# Mutating a minibinder against a muconolactone isomerase domain

The starting design is a 92-residue minibinder that lays two helices against a muconolactone isomerase domain-containing protein from a Burkholderiaceae bacterium. All structures and binding changes here are computational predictions, not experimental observations.

Target sequence: MTALCACSAPASMPHSDTAPVIAALIVKPRVTTSDPAAVLKPMRATLGEAAGTRYVRALAGDAHLVHLTGPAQPGEVAQLIERLRSSAAFQYVELDSMMKIR

Starting design: SEEERERRIEDLYYALNGAVLDFFVANELPAEIARRALAEGYKVFAEGEKNLEVIFRRYRRRVLRFLRRHLSPIDVEGLRRSLERTYREFMQ

The two are predicted to dock like this:
Amino acid sequence: MTALCACSAPASMPHSDTAPVIAALIVKPRVTTSDPAAVLKPMRATLGEAAGTRYVRALAGDAHLVHLTGPAQPGEVAQLIERLRSSAAFQYVELDSMMKIR
Amino acid sequence: SEEERERRIEDLYYALNGAVLDFFVANELPAEIARRALAEGYKVFAEGEKNLEVIFRRYRRRVLRFLRRHLSPIDVEGLRRSLERTYREFMQ
């Protein structure tokens, strides 16, 4: 009785925690959710895996704080935001001004 | 502690900005104007005030003063009420 490999995938939430944070975004999905994965999936579908995303925490009003991480460059943030804003998955996506990126 | 106070101020920032954004979405108002209103609200937080009620009153005044130039009086009053409700819930 050799058990076949049990697929226990790590939580799909974490991307590399060592990647630098390039921006913080306030994201409100059109379909209300409290599940971090339900926020990140459409973000990654829009941006691709090369633009790292990290869920930070829930905010008031069914919004969510999400970090954009490397390897994307800080100069690319405006383009990435405009891509997210073009997606039907989100009611809004806004840059978080309280996080000062150096 | 100083850290707890700074987190509370940060949380107030997100709550008030969220109220503005939610109001604009719910009333199909232009997102560009919402972003400009948020920029006005950020200037209040950049002043460094630590008293939450003072911050709220300045945010409300500054944001609504800006929006009176762009929104109907009905929409301005609706947002005022939303901001008041958000602050009450935040402080309970």

On the binder's first helix, Tyr14 nestles among target Ile26, Leu59 and Leu65, while Leu21 rests against target Tyr92 and Glu94. Binder Glu10 and Asp11 form salt bridges with target Arg57, as binder Asp22 does with target Lys28. From the second helix, Arg35 pairs with target Glu94 and Tyr42 leans on target Ser97.

## 1. Tyr14Ala

Alanine replaces binder Tyr14, which covers the hydrophobic strand residues and hydrogen-bonds to target Asp96. Predicted binding is much weaker, so the starting design remains the running best. Alanine reaches only target Leu59. New contacts from binder Glu6 and Glu10 apparently cannot make up for the missing ring and hydrogen bond.

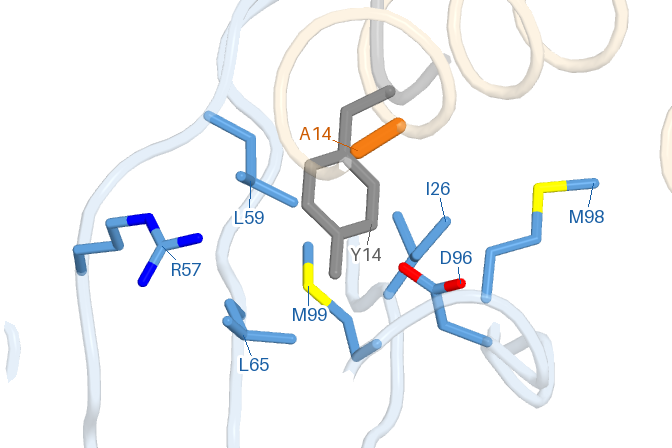
Tyr14Ala, with the old side chain gray, the new one orange and target residues, including Ile26, Leu59 and Asp96, blue. Dashes in these pictures mark polar contacts in a single prediction; a bond that most other predictions lack is treated as absent in the text.

## 2. Arg7Phe

Binder Arg7, on the first helix, holds its positive charge near target Arg57. Phenylalanine here is predicted to be advantageous, and the mutant becomes the running best. The ring finds no lasting partner on the target, so the benefit probably comes from removing charge repulsion.

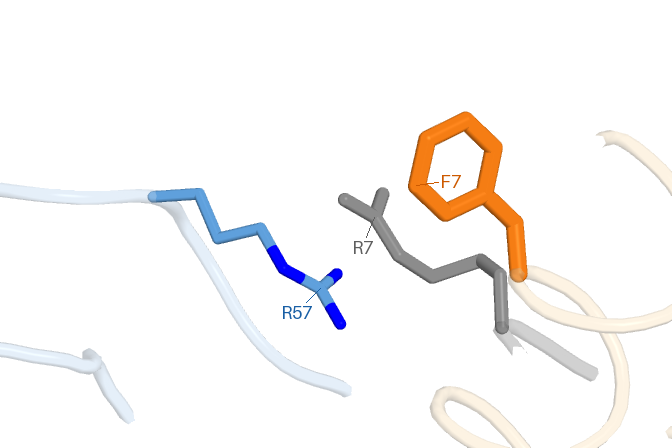
Arg7Phe beside target Arg57.

## 3. Tyr42Phe

This mutation removes the hydroxyl from binder Tyr42, which in the running best touches target Ser97, Met98 and Lys100. Predicted binding is stronger, and the mutation is kept. Phe42 lies against target Ser97 and Ile101, and binder Phe45 meets target Met98, although binder Glu10 loses its bridge to target Arg57. A wholly nonpolar ring may better suit this helical patch.

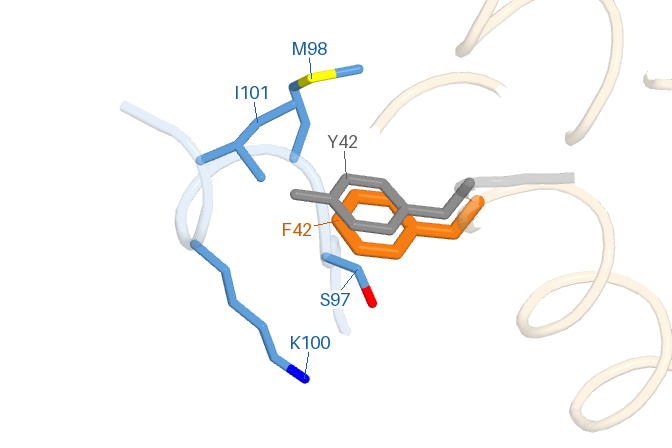
Tyr42Phe with target Ser97, Met98, Lys100 and Ile101.

## 4. Leu21Met

Binder Leu21, resting on target strand residues Tyr92 and Glu94, becomes methionine. The change is predicted to be tolerated, with binding about the same, and is not adopted. Methionine keeps both neighbours, suggesting that a flexible nonpolar chain of similar size can do leucine's job.

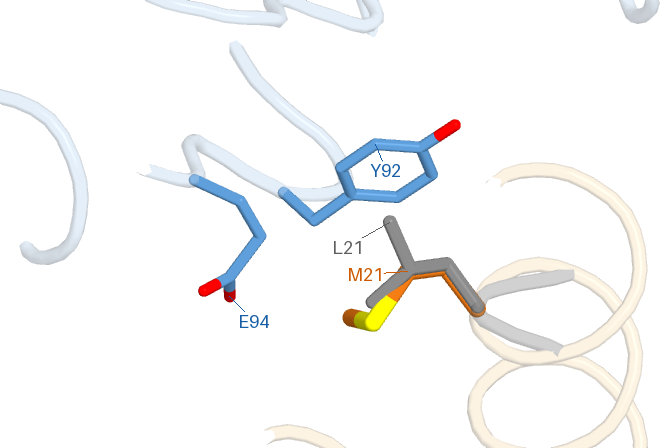
Leu21Met against target Tyr92 and Glu94.

## 5. Arg35Glu

Glutamate reverses the charge of binder Arg35, which pairs with target Glu94 but also lies near the positive target Arg85. This is predicted to be strongly damaging, and arginine stays. Glu35 bridges to Arg85 while placing a negative charge beside Glu94. Of these two target residues, Glu94 seems the more important to complement.

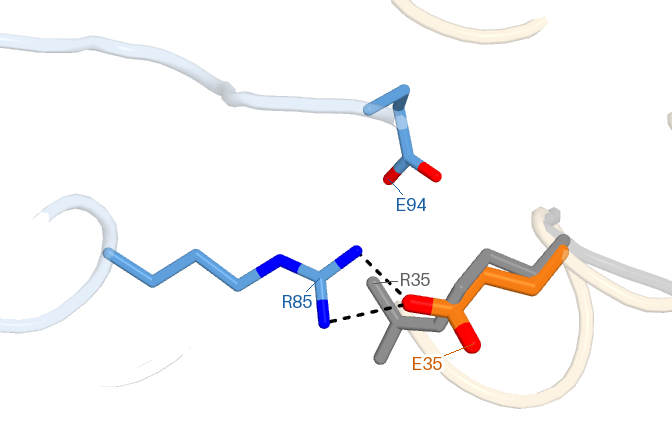
Arg35Glu with target Arg85 and Glu94.

## 6. Asp22Glu

Binder Asp22, the salt-bridge partner of target Lys28, grows by one methylene group. Predicted binding is much weaker, and the mutant is set aside. The bridge survives, and binder Val25 even gains contact with target Gln91, so the contacts do not explain the loss. The longer chain may pair with poorer geometry.

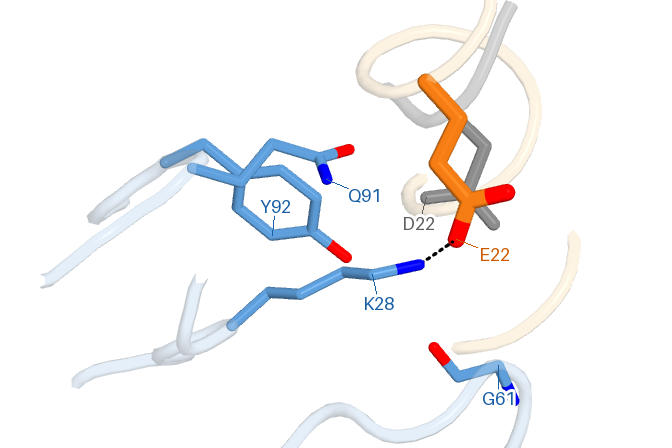
Asp22Glu near target Lys28, Gly61, Gln91 and Tyr92.

## 7. Leu21Tyr

An aromatic ring replaces binder Leu21 against target Tyr92 and Glu94. The mutation is predicted to be severely damaging and is dropped. Tyrosine touches the same residues, leaving no obvious cause among the contacts. Since methionine is tolerated, the ring's bulk or rigidity may be responsible.

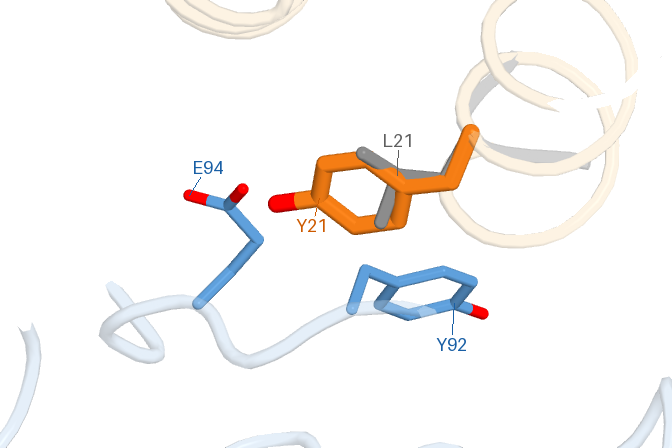
Leu21Tyr beside target Tyr92 and Glu94.

## 8. Glu10Leu

In the running best, binder Glu10 lies along target Met98 and forms a salt bridge with target Arg102. With leucine here, predicted binding is weaker, so glutamate remains. Leucine touches both target residues but cannot pair with a charge, which probably accounts for the loss.

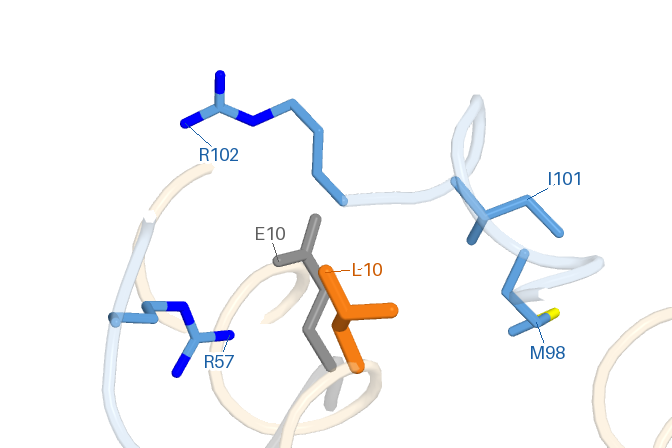
Glu10Leu with target Arg57, Met98, Ile101 and Arg102.

## 9. Asp22Gln

Neutral glutamine takes the place of binder Asp22 opposite target Lys28. This is predicted to be highly damaging, and the running best is unchanged. The bridge disappears, and glutamine only grazes target Lys28, Gly61 and Tyr92. Lost charge may contribute, but glutamate also fares badly, so aspartate's short reach probably matters too.

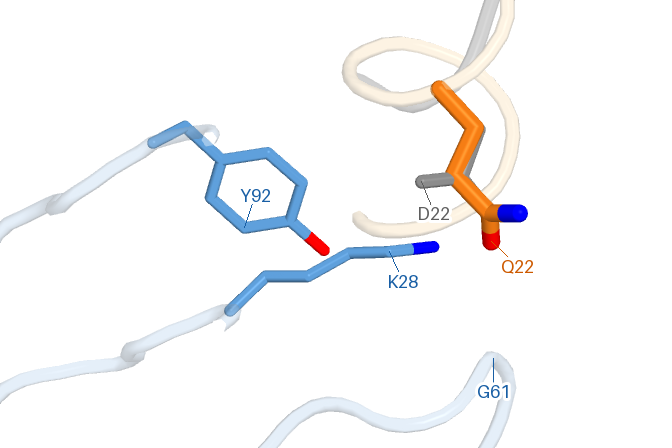
Asp22Gln near target Lys28, Gly61 and Tyr92.

## 10. Tyr14Asp

Binder Tyr14, now touching target Ile26, Arg57 and Leu59 and hydrogen-bonding to target Asp96, becomes aspartate. Predicted binding is far weaker, and tyrosine stays. The mutant cannot be placed reliably on the target, so its contacts are unknown. A short acid would plausibly cover the hydrophobic patch poorly and repel Asp96.

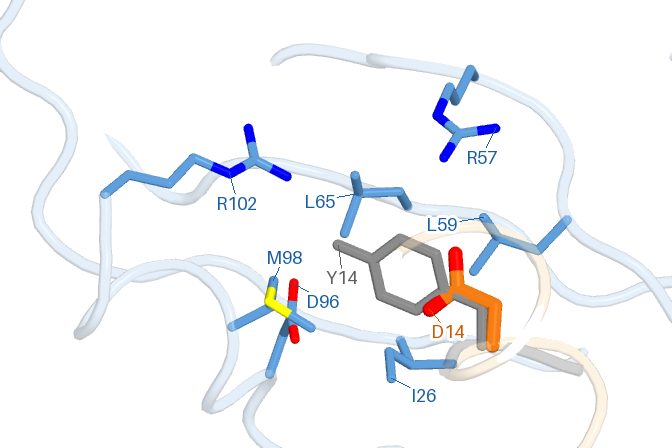
Tyr14Asp laid onto the earlier design's pose, near target Ile26, Leu59 and Asp96.

## 11. Glu10Phe

Phenylalanine replaces binder Glu10, which contacts target Met98 and pairs with target Arg102. The change is predicted to be damaging and is not kept. Like leucine, the ring touches both residues without a salt bridge, suggesting that more nonpolar surface cannot replace the charge pair.

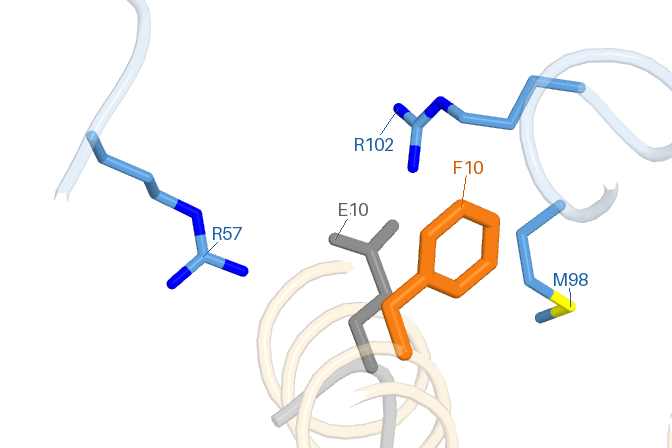
Glu10Phe with target Arg57, Met98 and Arg102.

## 12. Asn17His

Binder Asn17, a helical turn from Tyr14, makes no persistent contact with the target. Histidine here is predicted to be advantageous and joins Phe7 and Phe42 in the running best. It reaches target Ile26 and Glu94, while binder Leu21 gives up touching Glu94. Binder Tyr14 gains contact with target Met98 and a hydrogen bond to target Arg102, and binder Val25 meets target Gln91. The histidine ring probably fills space that asparagine leaves open.

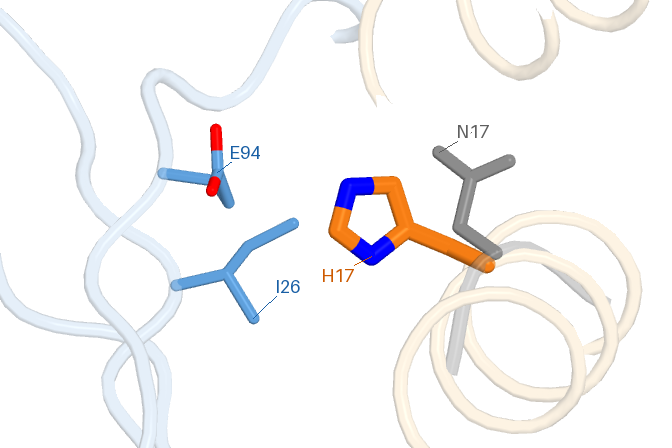
Asn17His with target Ile26 and Glu94.

## 13. Tyr14Ala

With His17 present, alanine again replaces binder Tyr14, which touches target Ile26, Leu59 and Met98 and hydrogen-bonds to target Asp96 and Arg102. Predicted binding is much weaker, and the mutant is discarded. Alanine retains only target Leu59. Binder Tyr13 now meets target Ile26, but neither it nor His17 appears able to stand in for Tyr14.

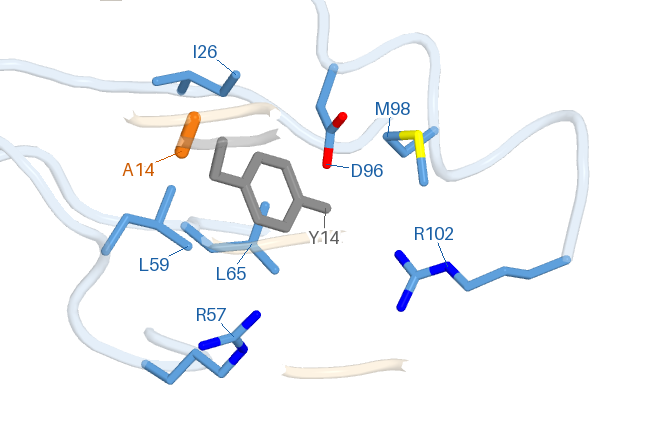
Tyr14Ala among target Ile26, Leu59, Asp96, Met98 and Arg102.

## 14. Val25Asp

Binder Val25, on the first helix against target Gln91, becomes aspartate. The mutation is predicted to be tolerated but brings no clear gain, so valine stays. Aspartate keeps the contact, and binder Asp22 adds a hydrogen bond to the same glutamine. The site may be exposed enough to accept either chemistry.

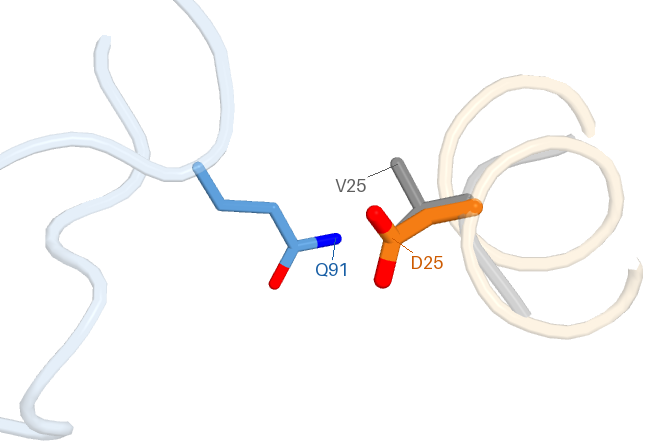
Val25Asp beside target Gln91.

## 15. Phe42Tyr

This mutation restores the hydroxyl to binder Phe42, which sits against target Ser97, Met98 and Ile101. Predicted binding is weaker, and phenylalanine is retained. Tyrosine loses target Ile101, and binder Tyr14 loses its hydrogen bond to target Arg102. In both directions of this swap only phenylalanine touches Ile101, supporting a role for that hydrophobic contact.

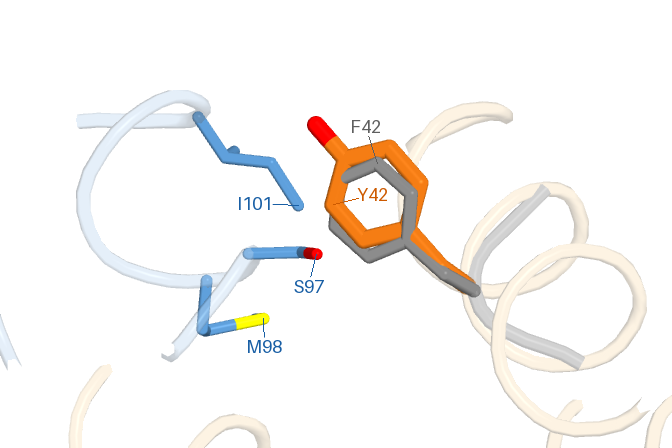
Phe42Tyr with target Ser97, Met98 and Ile101.

## 16. Ala46Ile

Binder Ala46, on the second helix, just brushes target Ile101. Isoleucine leaves predicted binding essentially unchanged and is not carried forward. The larger side chain makes no stable contact with the target, so its extra bulk probably goes unused.

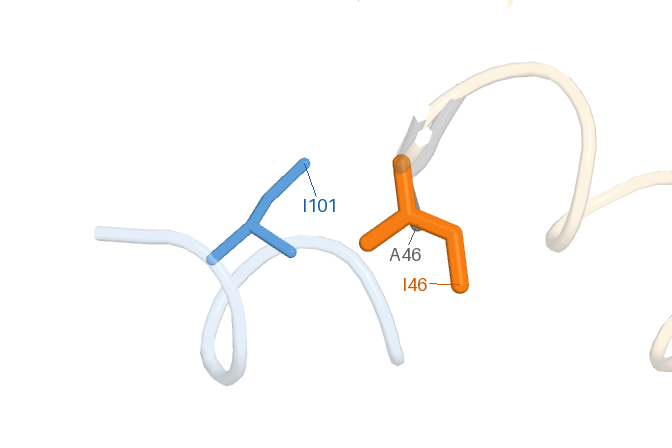
Ala46Ile near target Ile101.

## 17. Tyr14Phe

Binder Tyr14 keeps its ring but loses its hydroxyl, at a site where it hydrogen-bonds to target Asp96 and Arg102. This is predicted to be damaging, though less so than alanine, and tyrosine stays. Phenylalanine contacts target Ile26, Arg57, Leu59, Leu65 and Asp96 without either hydrogen bond. Both ring and hydroxyl therefore seem to contribute.

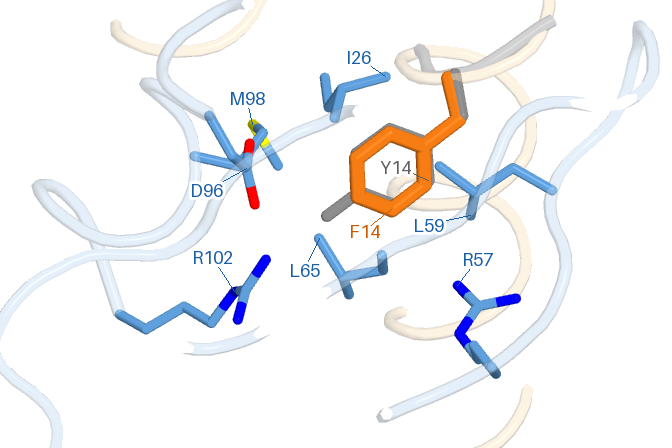
Tyr14Phe among target Ile26, Leu59, Leu65, Asp96 and Arg102.

## 18. Leu21Tyr

With His17 in place, binder Leu21 touches only target Tyr92, and tyrosine is substituted again. Predicted binding is weaker, though by less than before, and leucine remains. The ring contacts target Tyr92 and Glu94 and hydrogen-bonds to the latter. These added contacts do not explain the loss, but accommodating a rigid ring may cost more than they return.

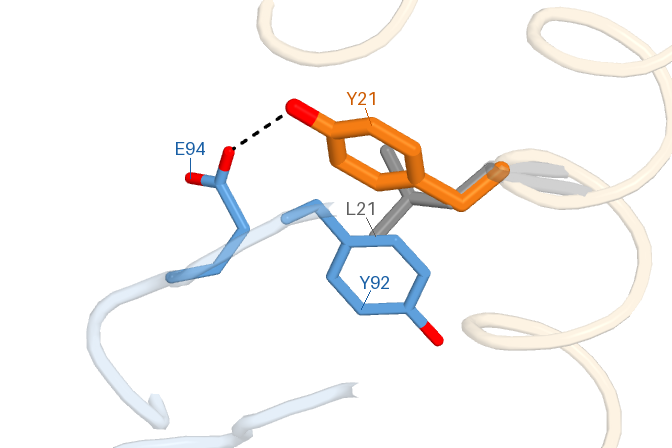
Leu21Tyr with target Tyr92 and Glu94.

## The resulting design

The best design overall carries Arg7Phe, Asn17His and Tyr42Phe, and its predicted binding is much stronger than the starting design's, with a confidently modelled interface.

Final sequence: SEEEREFRIEDLYYALHGAVLDFFVANELPAEIARRALAEGFKVFAEGEKNLEVIFRRYRRRVLRFLRRHLSPIDVEGLRRSLERTYREFMQ

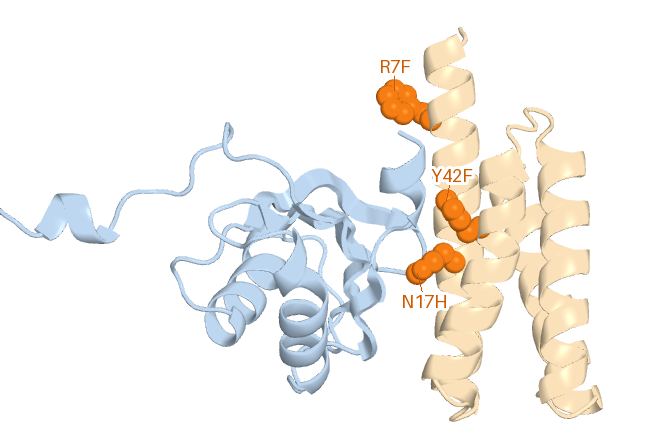
The final complex, with the target pale blue, the binder pale orange and the side chains changed from the start as orange spheres.

## What this target wants from a binder

The predictions favor tyrosine at binder position 14, with its ring over target Ile26 and Leu59 and hydrogen bonds to target Asp96 and Arg102. Histidine at 17 extends this coverage to target Glu94. Position 42 prefers phenylalanine against target Ser97, Met98 and Ile101, and position 21 suits leucine or methionine against target Tyr92.

Around these, the favored binder charges are glutamate at 10 for target Arg102, aspartate at 22 for target Lys28 and arginine at 35 for target Glu94. Binder Asp11 also pairs with target Arg57, though its importance is untested. Positions 25 and 46 each tolerate the one substitution tried.

The predictions argue against arginine at binder position 7 near target Arg57, nonpolar replacements at 10, small side chains at 14, tyrosine at 21, longer side chains at 22 and an acid at 35. They also treat an aromatic hydroxyl according to its surroundings, favoring it at 14, where it has polar partners, and disfavoring it at 42.